# Mutating a minibinder against Fasciclin-like arabinogalactan protein 6

The target was Fasciclin-like arabinogalactan protein 6 from Arabidopsis thaliana.

Target sequence: QPTAPAPTTEKSPINLTAILEAGHQFTTLIQLLNTTQVGFQVSVQLNSSDQGMTIFAPTDNAFNKLKPGTLNSLTYQQQIQLMLYHIIPKYYSLSDLLLASNPVRTQATGQDGGVFGLNFTGQAQSNQVNVSTGVVETRINNALRQQFPLAVYVVDSVLLPEELFGTKTTPTGAPAPKSSTSSSDADSPAADDEHKSAG

Starting binder sequence: DDRFRRALDELVRFLYREMRRRFGPGLPRRFYREFDRLARLYARKYERAKRRFAGDPERLEEAFWDLYVRFYRRVFELFDKAEAYLAQ

Structure prediction before any mutation:
């Protein structure tokens, strides 16, 4: 019998879902990654990235700590942004996170291209790293994987971006019906706004 | 040879299949034309980034994944509009 072929790192994509399934406590996260299709986007990115990725994985308990209705109040676009907020498009070990310049950029962005960030703090002697969003602060408990090109860190709270969950405004700013000048014109060259053509 | 272009093309093909699967033949052609316009626009943005960051592969990769994720988001905004249209 031939020996089973070992998958190669270039041809065999790292399987985030399998990593999360092996952790046994990530059912809600897996569902959200599937329904938003962020899981597919990540798999393509990992296969092609030289910089790697860092992903924060809230446990099912972390989701259970959300106020009732929190996820149901999000639009589909906001669910996508929530998933992207848990993704940094570069590999960071825990020690790398302590040395990074805050805020660290995630894959979540606003309509104007503003990048939603995460802040990392910690104590070098204890090897504890805390992550804060402006709404939530939590500890990184452990790693499901910490091997280039992918780090997956377990968190006990869902990372809620201030841009979506801040206390002042709706998550996308004013959801006013679009009329002639309610959006800021980005320098009024009509040419550079993809969303304008779609509208 | 161009790993990033292939990744973008793979995302384009996947999202197109998702668009057809989710919305089917009842969706007006203007939505498919807008998808194609977005795909071409982001391919051009990538080609521009290659020129802008020639010799700086770290910055090129950062710029690529930003536009890649932004394209993904723009397509799902289009999907929301398609869903709203069909729900009328």
């Amino acid at each position: 019998q031939p020996t089973a072929p070992a998958p190669t790192t270039e041809k065999s994509p790292i399987n985030l879902t399998a990593i999360l399934e092996a952790g046994h406590q990530f059912t809600t996260l897996i569902q959200l990654l599937n329904t938003t299709q962020v899981g597919f986007q990540v798999s393509v990115q990992l296969n092609s990235s030289d910089q790697g990725m860092t992903i924060f994985a809230p446990t099912d308990n972390a989701f259970n700590k959300l106020k009732p209705g929190t996820l149901n109040s999000l639009t589909y676009q906001q669910q996508i942004q929530l998933m992207l907020y848990h993704i940094i498009p570069k590999y960071y070990s825990l020690s790398d996170l302590l040395l990074a310049s805050n805020p660290v950029r995630t894959q979540a962005t606003g309509q104007d291209g503003g990048v939603f960030g995460l802040n990392f703090t910690g104590q070098a002697q204890s090897n504890q790293v805390n992550v804060s969003t402006g709404v939530v602060e939590t500890r990184i408990n452990n790693a499901l994987r910490q091997q280039f090109p992918l780090a997956v860190y377990v968190v006990d709270s869902v990372l809620l971006p201030e841009e979506l969950f801040g206390t002042k405004t709706t998550p996308t700013g004013a959801p006013a019906p679009k009329s002639s000048t309610s959006s800021s014109d980005a320098d009024s060259p009509a040419a550079d706004d993809e969303h304008k053509s779609a509208g | 040879d161009d790993r990033f272009r292939r990744a973008l093309d793979e995302l384009v093909r996947f999202l197109y299949r998702e668009m057809r699967r989710r919305f089917g033949p009842g969706l007006p052609r203007r939505f498919y034309r807008e998808f194609d316009r977005l795909a071409r626009l982001y391919a051009r943005k990538y080609e521009r980034a290659k020129r802008r960051f020639a010799g700086d592969p770290e910055r090129l990769e950062e710029a690529f994944w930003d536009l890649y994720v932004r394209f993904y988001r723009r397509v799902f905004e289009l999907f929301d509009k398609a869903e709203a249209y069909l729900a009328q």

All complexes described here were computer models, so every binding outcome is a prediction rather than a measurement.

## Round 1: W65N+R73N

Both mutations lay in binder helix 3. Trp65 had rested on the target's Gln45, Ser48 and Ser49, while Arg73 had hydrogen-bonded to target Gln81 and Thr109 and touched Leu84.

The pair was expected to make little difference, and the starting design remained the reference, the best design so far. In a shifted pose, Asn65 hydrogen-bonded to target Gln45 and Asn73 to target Gln81. These bonds may have made up for lost packing, though the two mutations could also have offset each other.

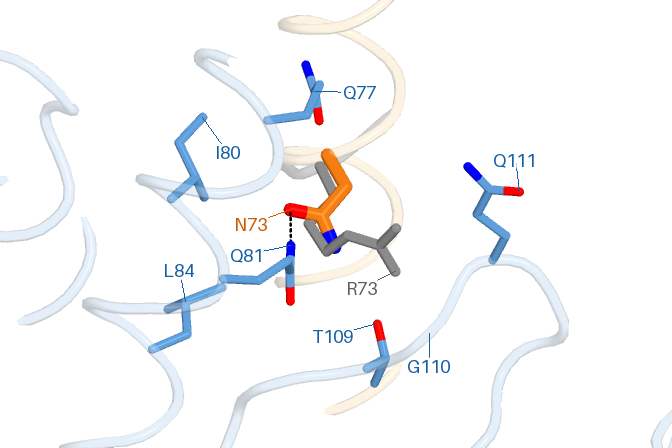
R73N near target Gln81, Leu84 and Thr109, with the old side chain in gray, the new one in orange and target residues in blue. Here and below, any dashes link polar atoms that lie close in one sampled model; the text follows the consensus of the predictions, so the two can differ.

## Round 2: F14M+R73V

Phe14, in binder helix 1, had lain against target Gln37 and Phe40. Arg73 had reached target Gln81, Leu84 and Thr109.

Together these mutations were expected to help, and the variant became the reference. Met14 kept the same partners, while Val73 gave up the arginine's hydrogen bonds and sat against target Gln77 and Gln81. The binder moved, bringing its Arg22 to the backbone of target Thr35 and its Arg70 to target Thr109. A flexible methionine and a compact valine may have let the helices settle better, but neither can be credited alone.

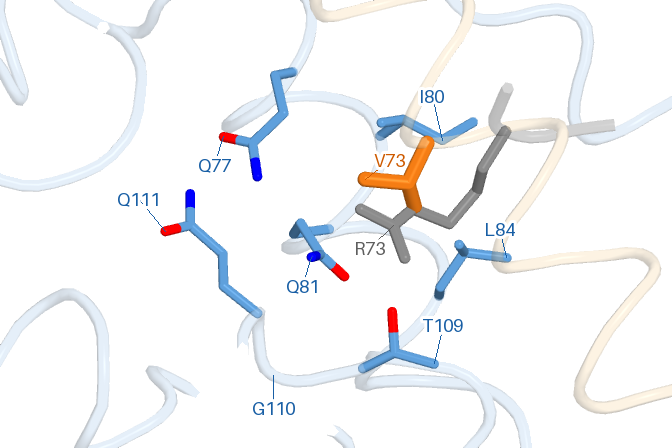
R73V beside target Gln77, Gln81, Leu84 and Thr109.

## Round 3: Y42K

Tyr42, in binder helix 2, had made no lasting contact with the target.

Lysine was expected neither to help nor to hurt, and was not kept. It formed salt bridges with target Asp193 and Glu194. These lie in a probably flexible tail, where exposed charge pairs may gain little over contact with water.

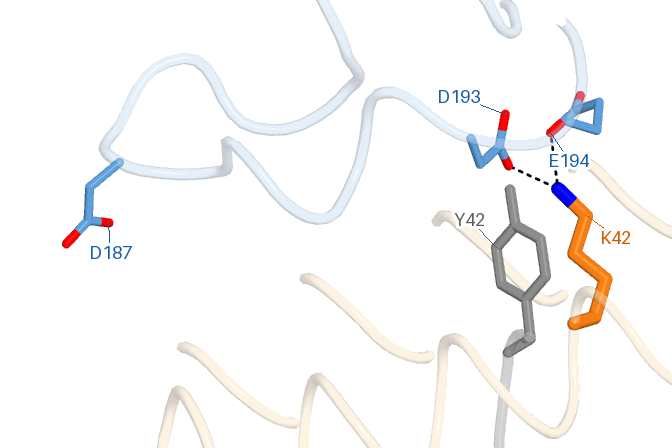
Y42K with target Asp187, Asp193 and Glu194.

## Round 4: F76M

The ring of Phe76, in binder helix 3, had pressed against target Thr36, Tyr76 and Ile80.

No real change in binding was expected, so the reference stood. Met76 still touched target Ile80, and its backbone hydrogen-bonded to target Gln77. Losing the other ring contacts at no apparent cost suggested that they had contributed little overall.

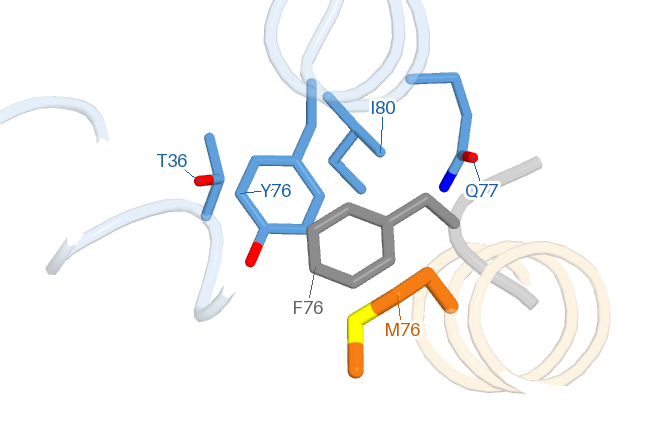
F76M among target Thr36, Tyr76, Gln77 and Ile80.

## Round 5: F76G

This mutation removed the same binder side chain altogether from its place against target Thr36, Tyr76 and Ile80.

Glycine was expected to help slightly and was carried forward. It only grazed the target, but the pose adjusted: binder Glu10 met target Val44, binder Arg22 met target Tyr76, and binder Tyr68 bonded to the backbone of target Gln41. Glycine usually destabilizes a helix, so the small gain may have come from making room for contacts elsewhere.

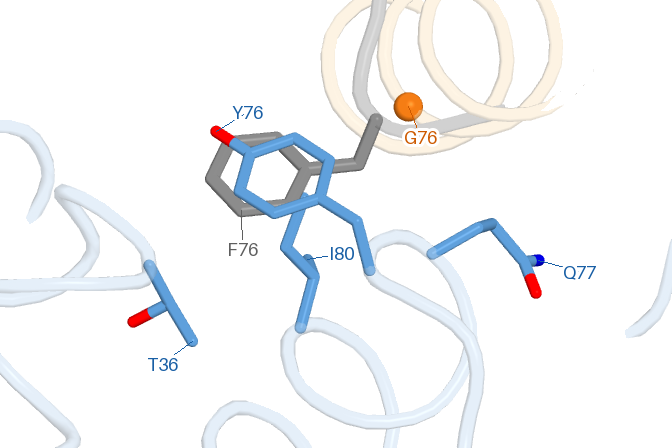
F76G facing target Thr36, Tyr76, Gln77 and Ile80.

## Round 6: K45R

Lys45, in binder helix 2, had only brushed Asp185 and Ser188 in the target's tail.

The swap was predicted to be neutral and was set aside. Arginine preserved the positive charge but found no stable partner, which suggested a position peripheral to the interface.

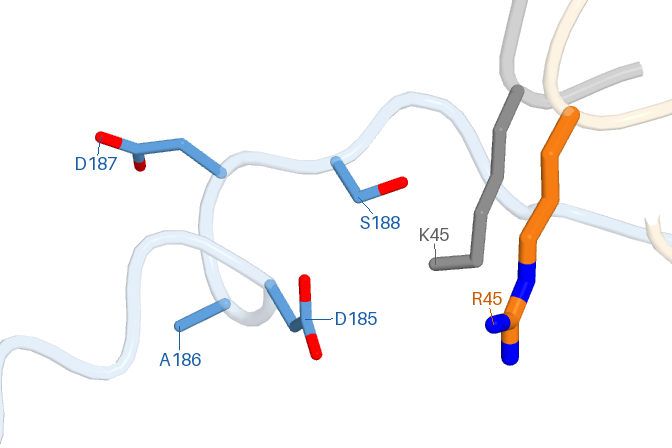
K45R with target residues Asp185 to Ser188.

## Round 7: R70Q+V73N

In binder helix 3, Arg70 had touched target Thr109 and bonded to the backbone of Gly113, close to the target's similarly charged Arg105. Val73 had leaned on target Gln77 and Gln81.

Binding was expected to stay about level, and neither mutation was retained. Both new side chains hydrogen-bonded to target Thr109, and Asn73 also to target Gln81. The new bonds and reduced repulsion may have merely balanced lost packing, including that of binder Val69 on target Leu84.

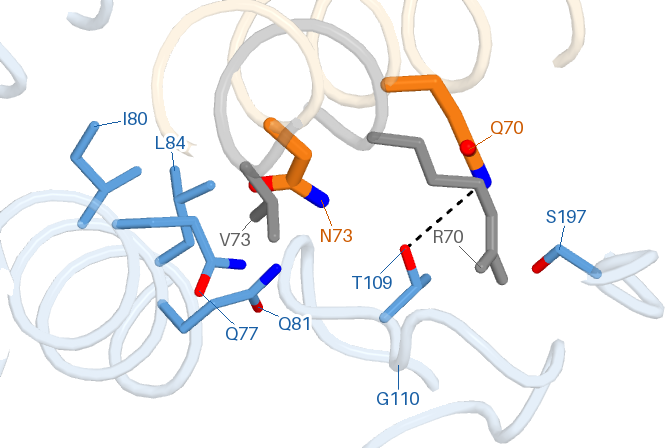
R70Q+V73N near target Gln77, Gln81, Leu84 and Thr109.

## Round 8: V69S

Val69, in binder helix 3, had nestled against target Leu84 and Gln107.

Serine was expected to do about as well, leaving the reference unchanged. It lost target Leu84 but stayed against Gln107 and hydrogen-bonded to it, plausibly an even trade at a site with both nonpolar and polar neighbors.

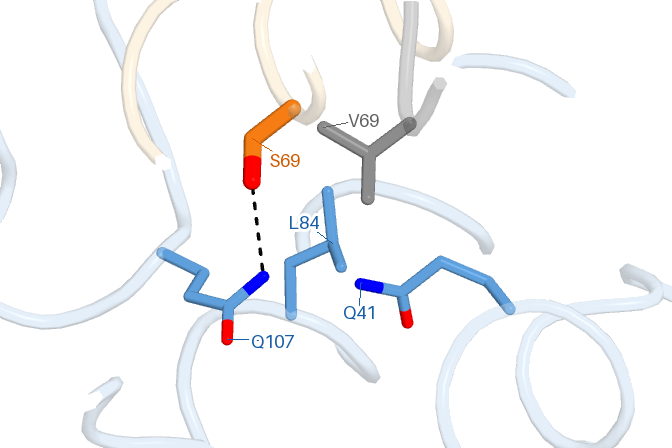
V69S with target Gln41, Leu84 and Gln107.

## Round 9: Y72F

Tyr72, in binder helix 3, had sat among target Gln37, Val38, Gln41 and Ile80, hydrogen-bonding to the target backbone at Thr36, Gln37 and Val38.

Removing its hydroxyl was expected to help slightly, and this variant became the reference. Phe72 kept the same packing partners without the hydrogen bonds. A hydroxyl must shed water and fit precisely to bond inside an interface, so those bonds may not have repaid their cost.

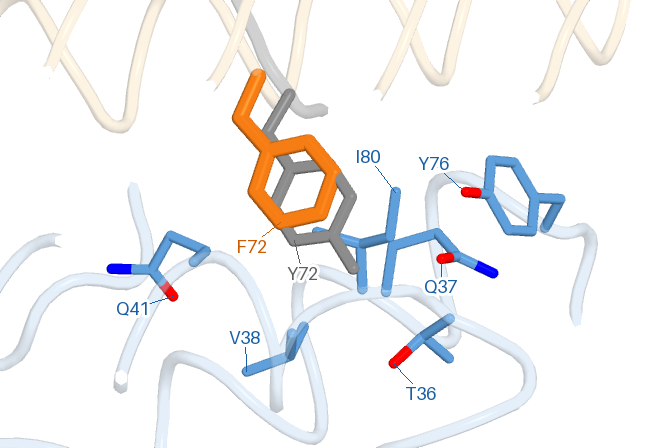
Y72F among target Thr36, Gln37, Val38, Gln41 and Ile80.

## Round 10: K45L

In the new reference, binder Lys45 had made only glancing contact with target Ala186 and Asp187.

Leucine brought no expected gain or loss and was not adopted. It lay against target Asp193 and Glu194, acidic residues that probably offered little to a nonpolar side chain.

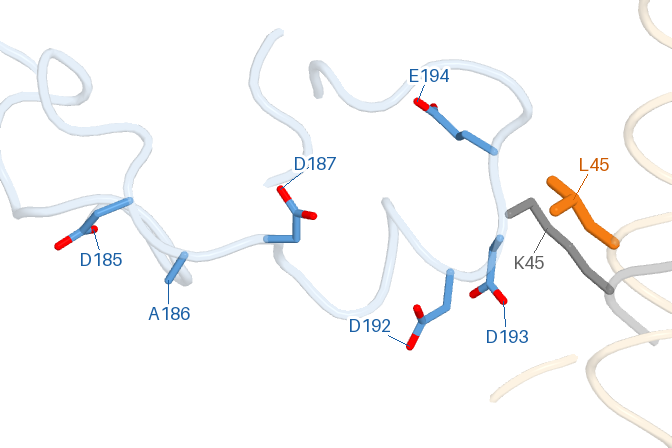
K45L with target Ala186, Asp187, Asp193 and Glu194.

## Round 11: K45N

Binder Lys45, at the edge of target Ala186 and Asp187, was next replaced with a short, uncharged amide.

Predicted binding hardly moved, and lysine stayed. Asn45 merely skimmed target Ser184, so the positive charge appeared dispensable despite the acidic residues nearby.

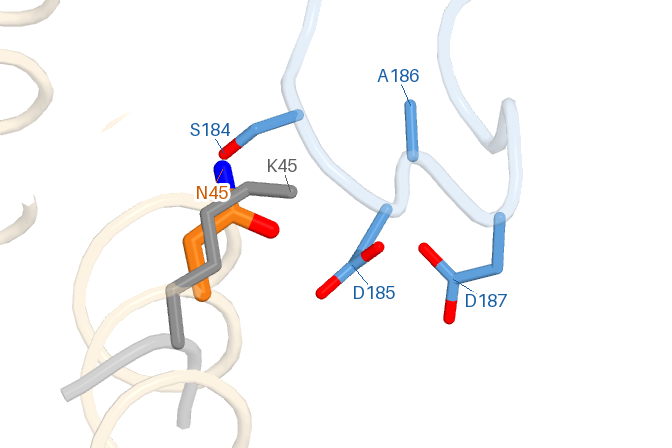
K45N with target residues Ser184 to Asp187.

## Round 12: K45Y

An aromatic ring took the place of binder Lys45 and its faint contacts with target Ala186 and Asp187.

This too was expected to be neutral, and the reference held. Tyr45 rested on target Ala190 and Glu194. Similar outcomes for charged, aliphatic, amide and aromatic side chains suggested that the tail offered this position no firm foothold.

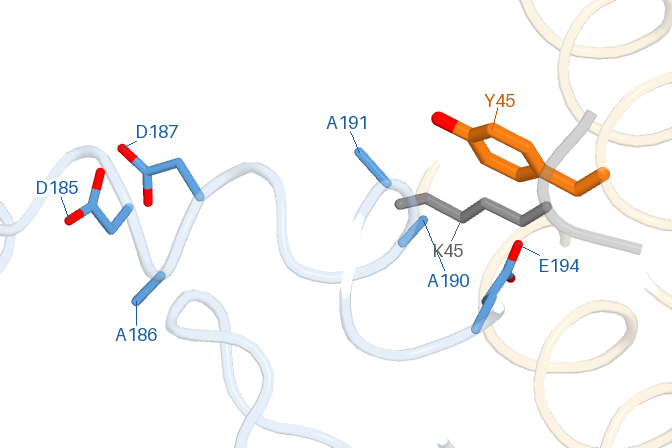
K45Y with target Ala186, Asp187, Ala190 and Glu194.

## Round 13: F72Q

Binder Phe72 had filled the space between target Gln37, Val38, Gln41 and Ile80.

Glutamine was expected neither to help nor to hurt, so phenylalanine remained. Gln72 packed only against target Gln41 but hydrogen-bonded to the target backbone at Thr36 and Gln37. The site evidently accepted a polar group, and a flexible glutamine may have made these bonds more comfortably than the longer, rigid tyrosine.

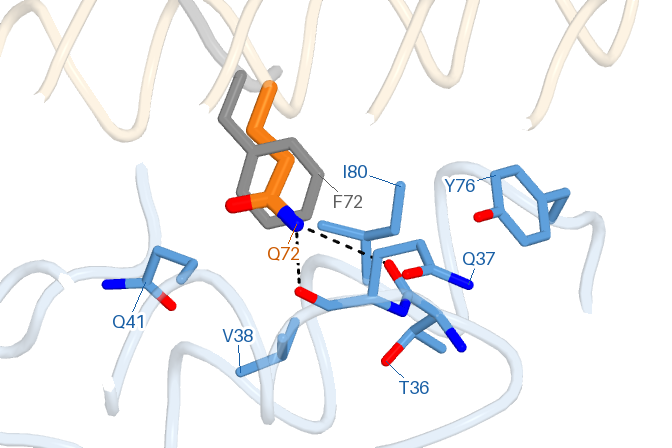
F72Q beside target Thr36, Gln37, Val38, Gln41 and Ile80.

## Round 14: Y68F

Tyr68, in binder helix 3, had covered target Gln41 and Val44 and hydrogen-bonded to the Gln41 backbone.

Losing this hydroxyl was expected to matter little, and the mutation was left out. Phe68 preserved the packing, so the bond was probably worth about what it cost. The same substitution had fared slightly better at binder position 72, a reminder that each hydroxyl must be judged in its own surroundings.

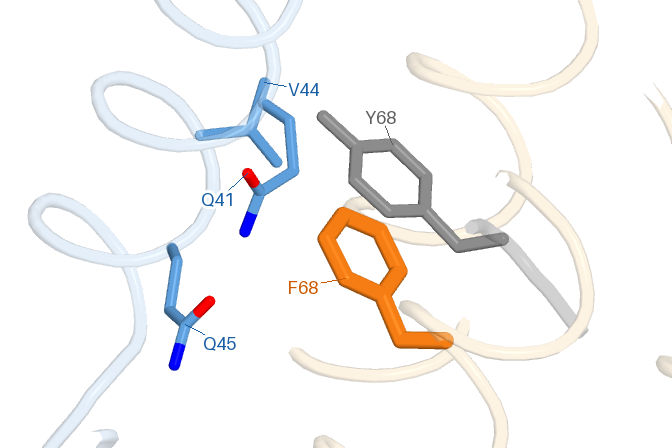
Y68F against target Gln41, Val44 and Gln45.

## Round 15: R22I

Arg22, in binder helix 1, had bonded to the backbone of target Thr35 and lain against target Tyr76.

The expected effect was negligible, and arginine was retained. Ile22 had no consistent target contact, but in the altered pose binder Arg70 and Glu77 hydrogen-bonded to target Thr109 and Gln111, respectively, which may have compensated.

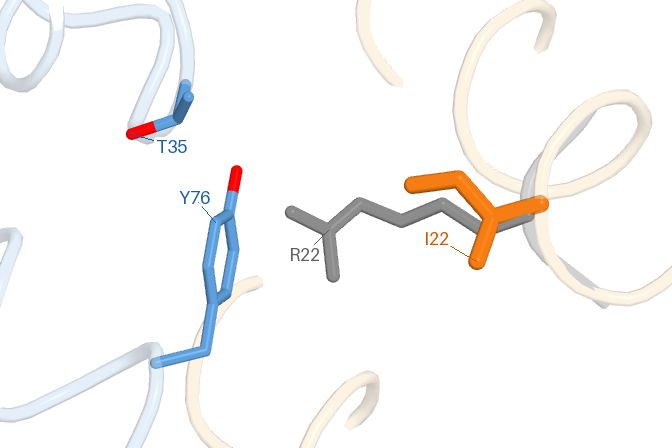
R22I with target Thr35 and Tyr76.

## Round 16: L11W+E58H

Leu11, in binder helix 1, had scarcely reached target Phe40 and Gln41. Glu58, in binder helix 3, had bonded through its backbone to target Gln51.

The double mutant was expected to bind much like the reference and did not replace it. Trp11 spread over target Gln37, Phe40 and Gln41, while His58 kept the backbone bond, which needs no particular side chain. The contacts did not explain why the added packing brought no gain.

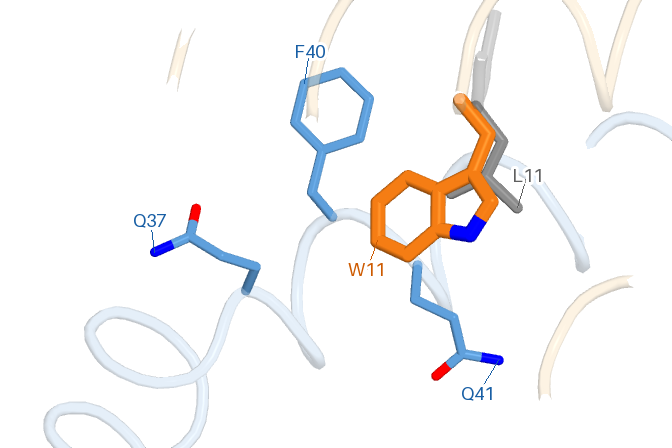
L11W near target Gln37, Phe40 and Gln41.

## Round 17: F4S

Phe4, near the start of binder helix 1, had been in marginal contact with target Ser48.

Serine was not expected to help or hurt appreciably, and the reference was kept. Ser4 made no persistent contact, and binder Arg3 and Glu61 lost packing on target Ser48 and Ser49. This end of the interface seemed to tolerate some loosening.

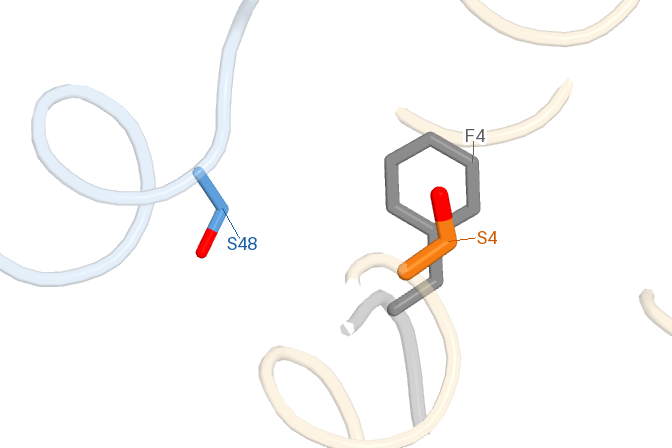
F4S with target Ser48.

## The final design: F14M+R73V+F76G+Y72F

The best design was the reference from round 9. Taken together, its mutations were expected to help greatly relative to the starting binder, and its interface was modeled with confidence.

Final binder sequence: DDRFRRALDELVRMLYREMRRRFGPGLPRRFYREFDRLARLYARKYERAKRRFAGDPERLEEAFWDLYVRFFVRVGELFDKAEAYLAQ

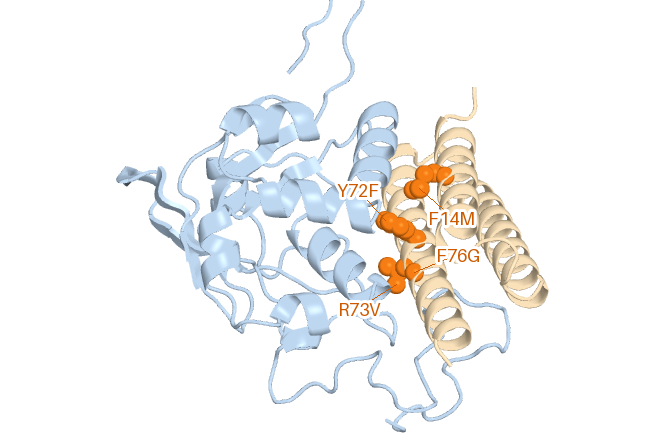
The whole final complex, with the target in pale blue, the binder in pale orange and side chains that differ from the start as orange spheres.

## What this target wants from a binder

The predictions favored an interface carried by binder helix 3. Its Trp65, Tyr68 and Phe72 lay along the target from Ser49 back to Gln37, while its Val69 and Val73 met target Gln77, Gln81, Leu84 and Gln107. From helix 1, Met14 covered target Gln37 and Phe40. Polar contacts closed both ends, with binder Arg3 and Glu61 at target Ser48 to Gln51 and binder Asp80 at target Thr75 to Gln77, although these binder residues were never mutated.

The favored changes all reduced bulk: methionine at 14 together with valine at 73, glycine at 76, and phenylalanine at 72, where glutamine did about as well. Position 68 accepted tyrosine or phenylalanine, and position 69 valine or serine.

The predictions argued against keeping Phe14 and Arg73 together in the binder, and mildly against tyrosine at 72 or a large side chain at 76. They gave no reason to pursue the target's acidic tail from helix 2, or to add hydrogen bonds at the expense of packing.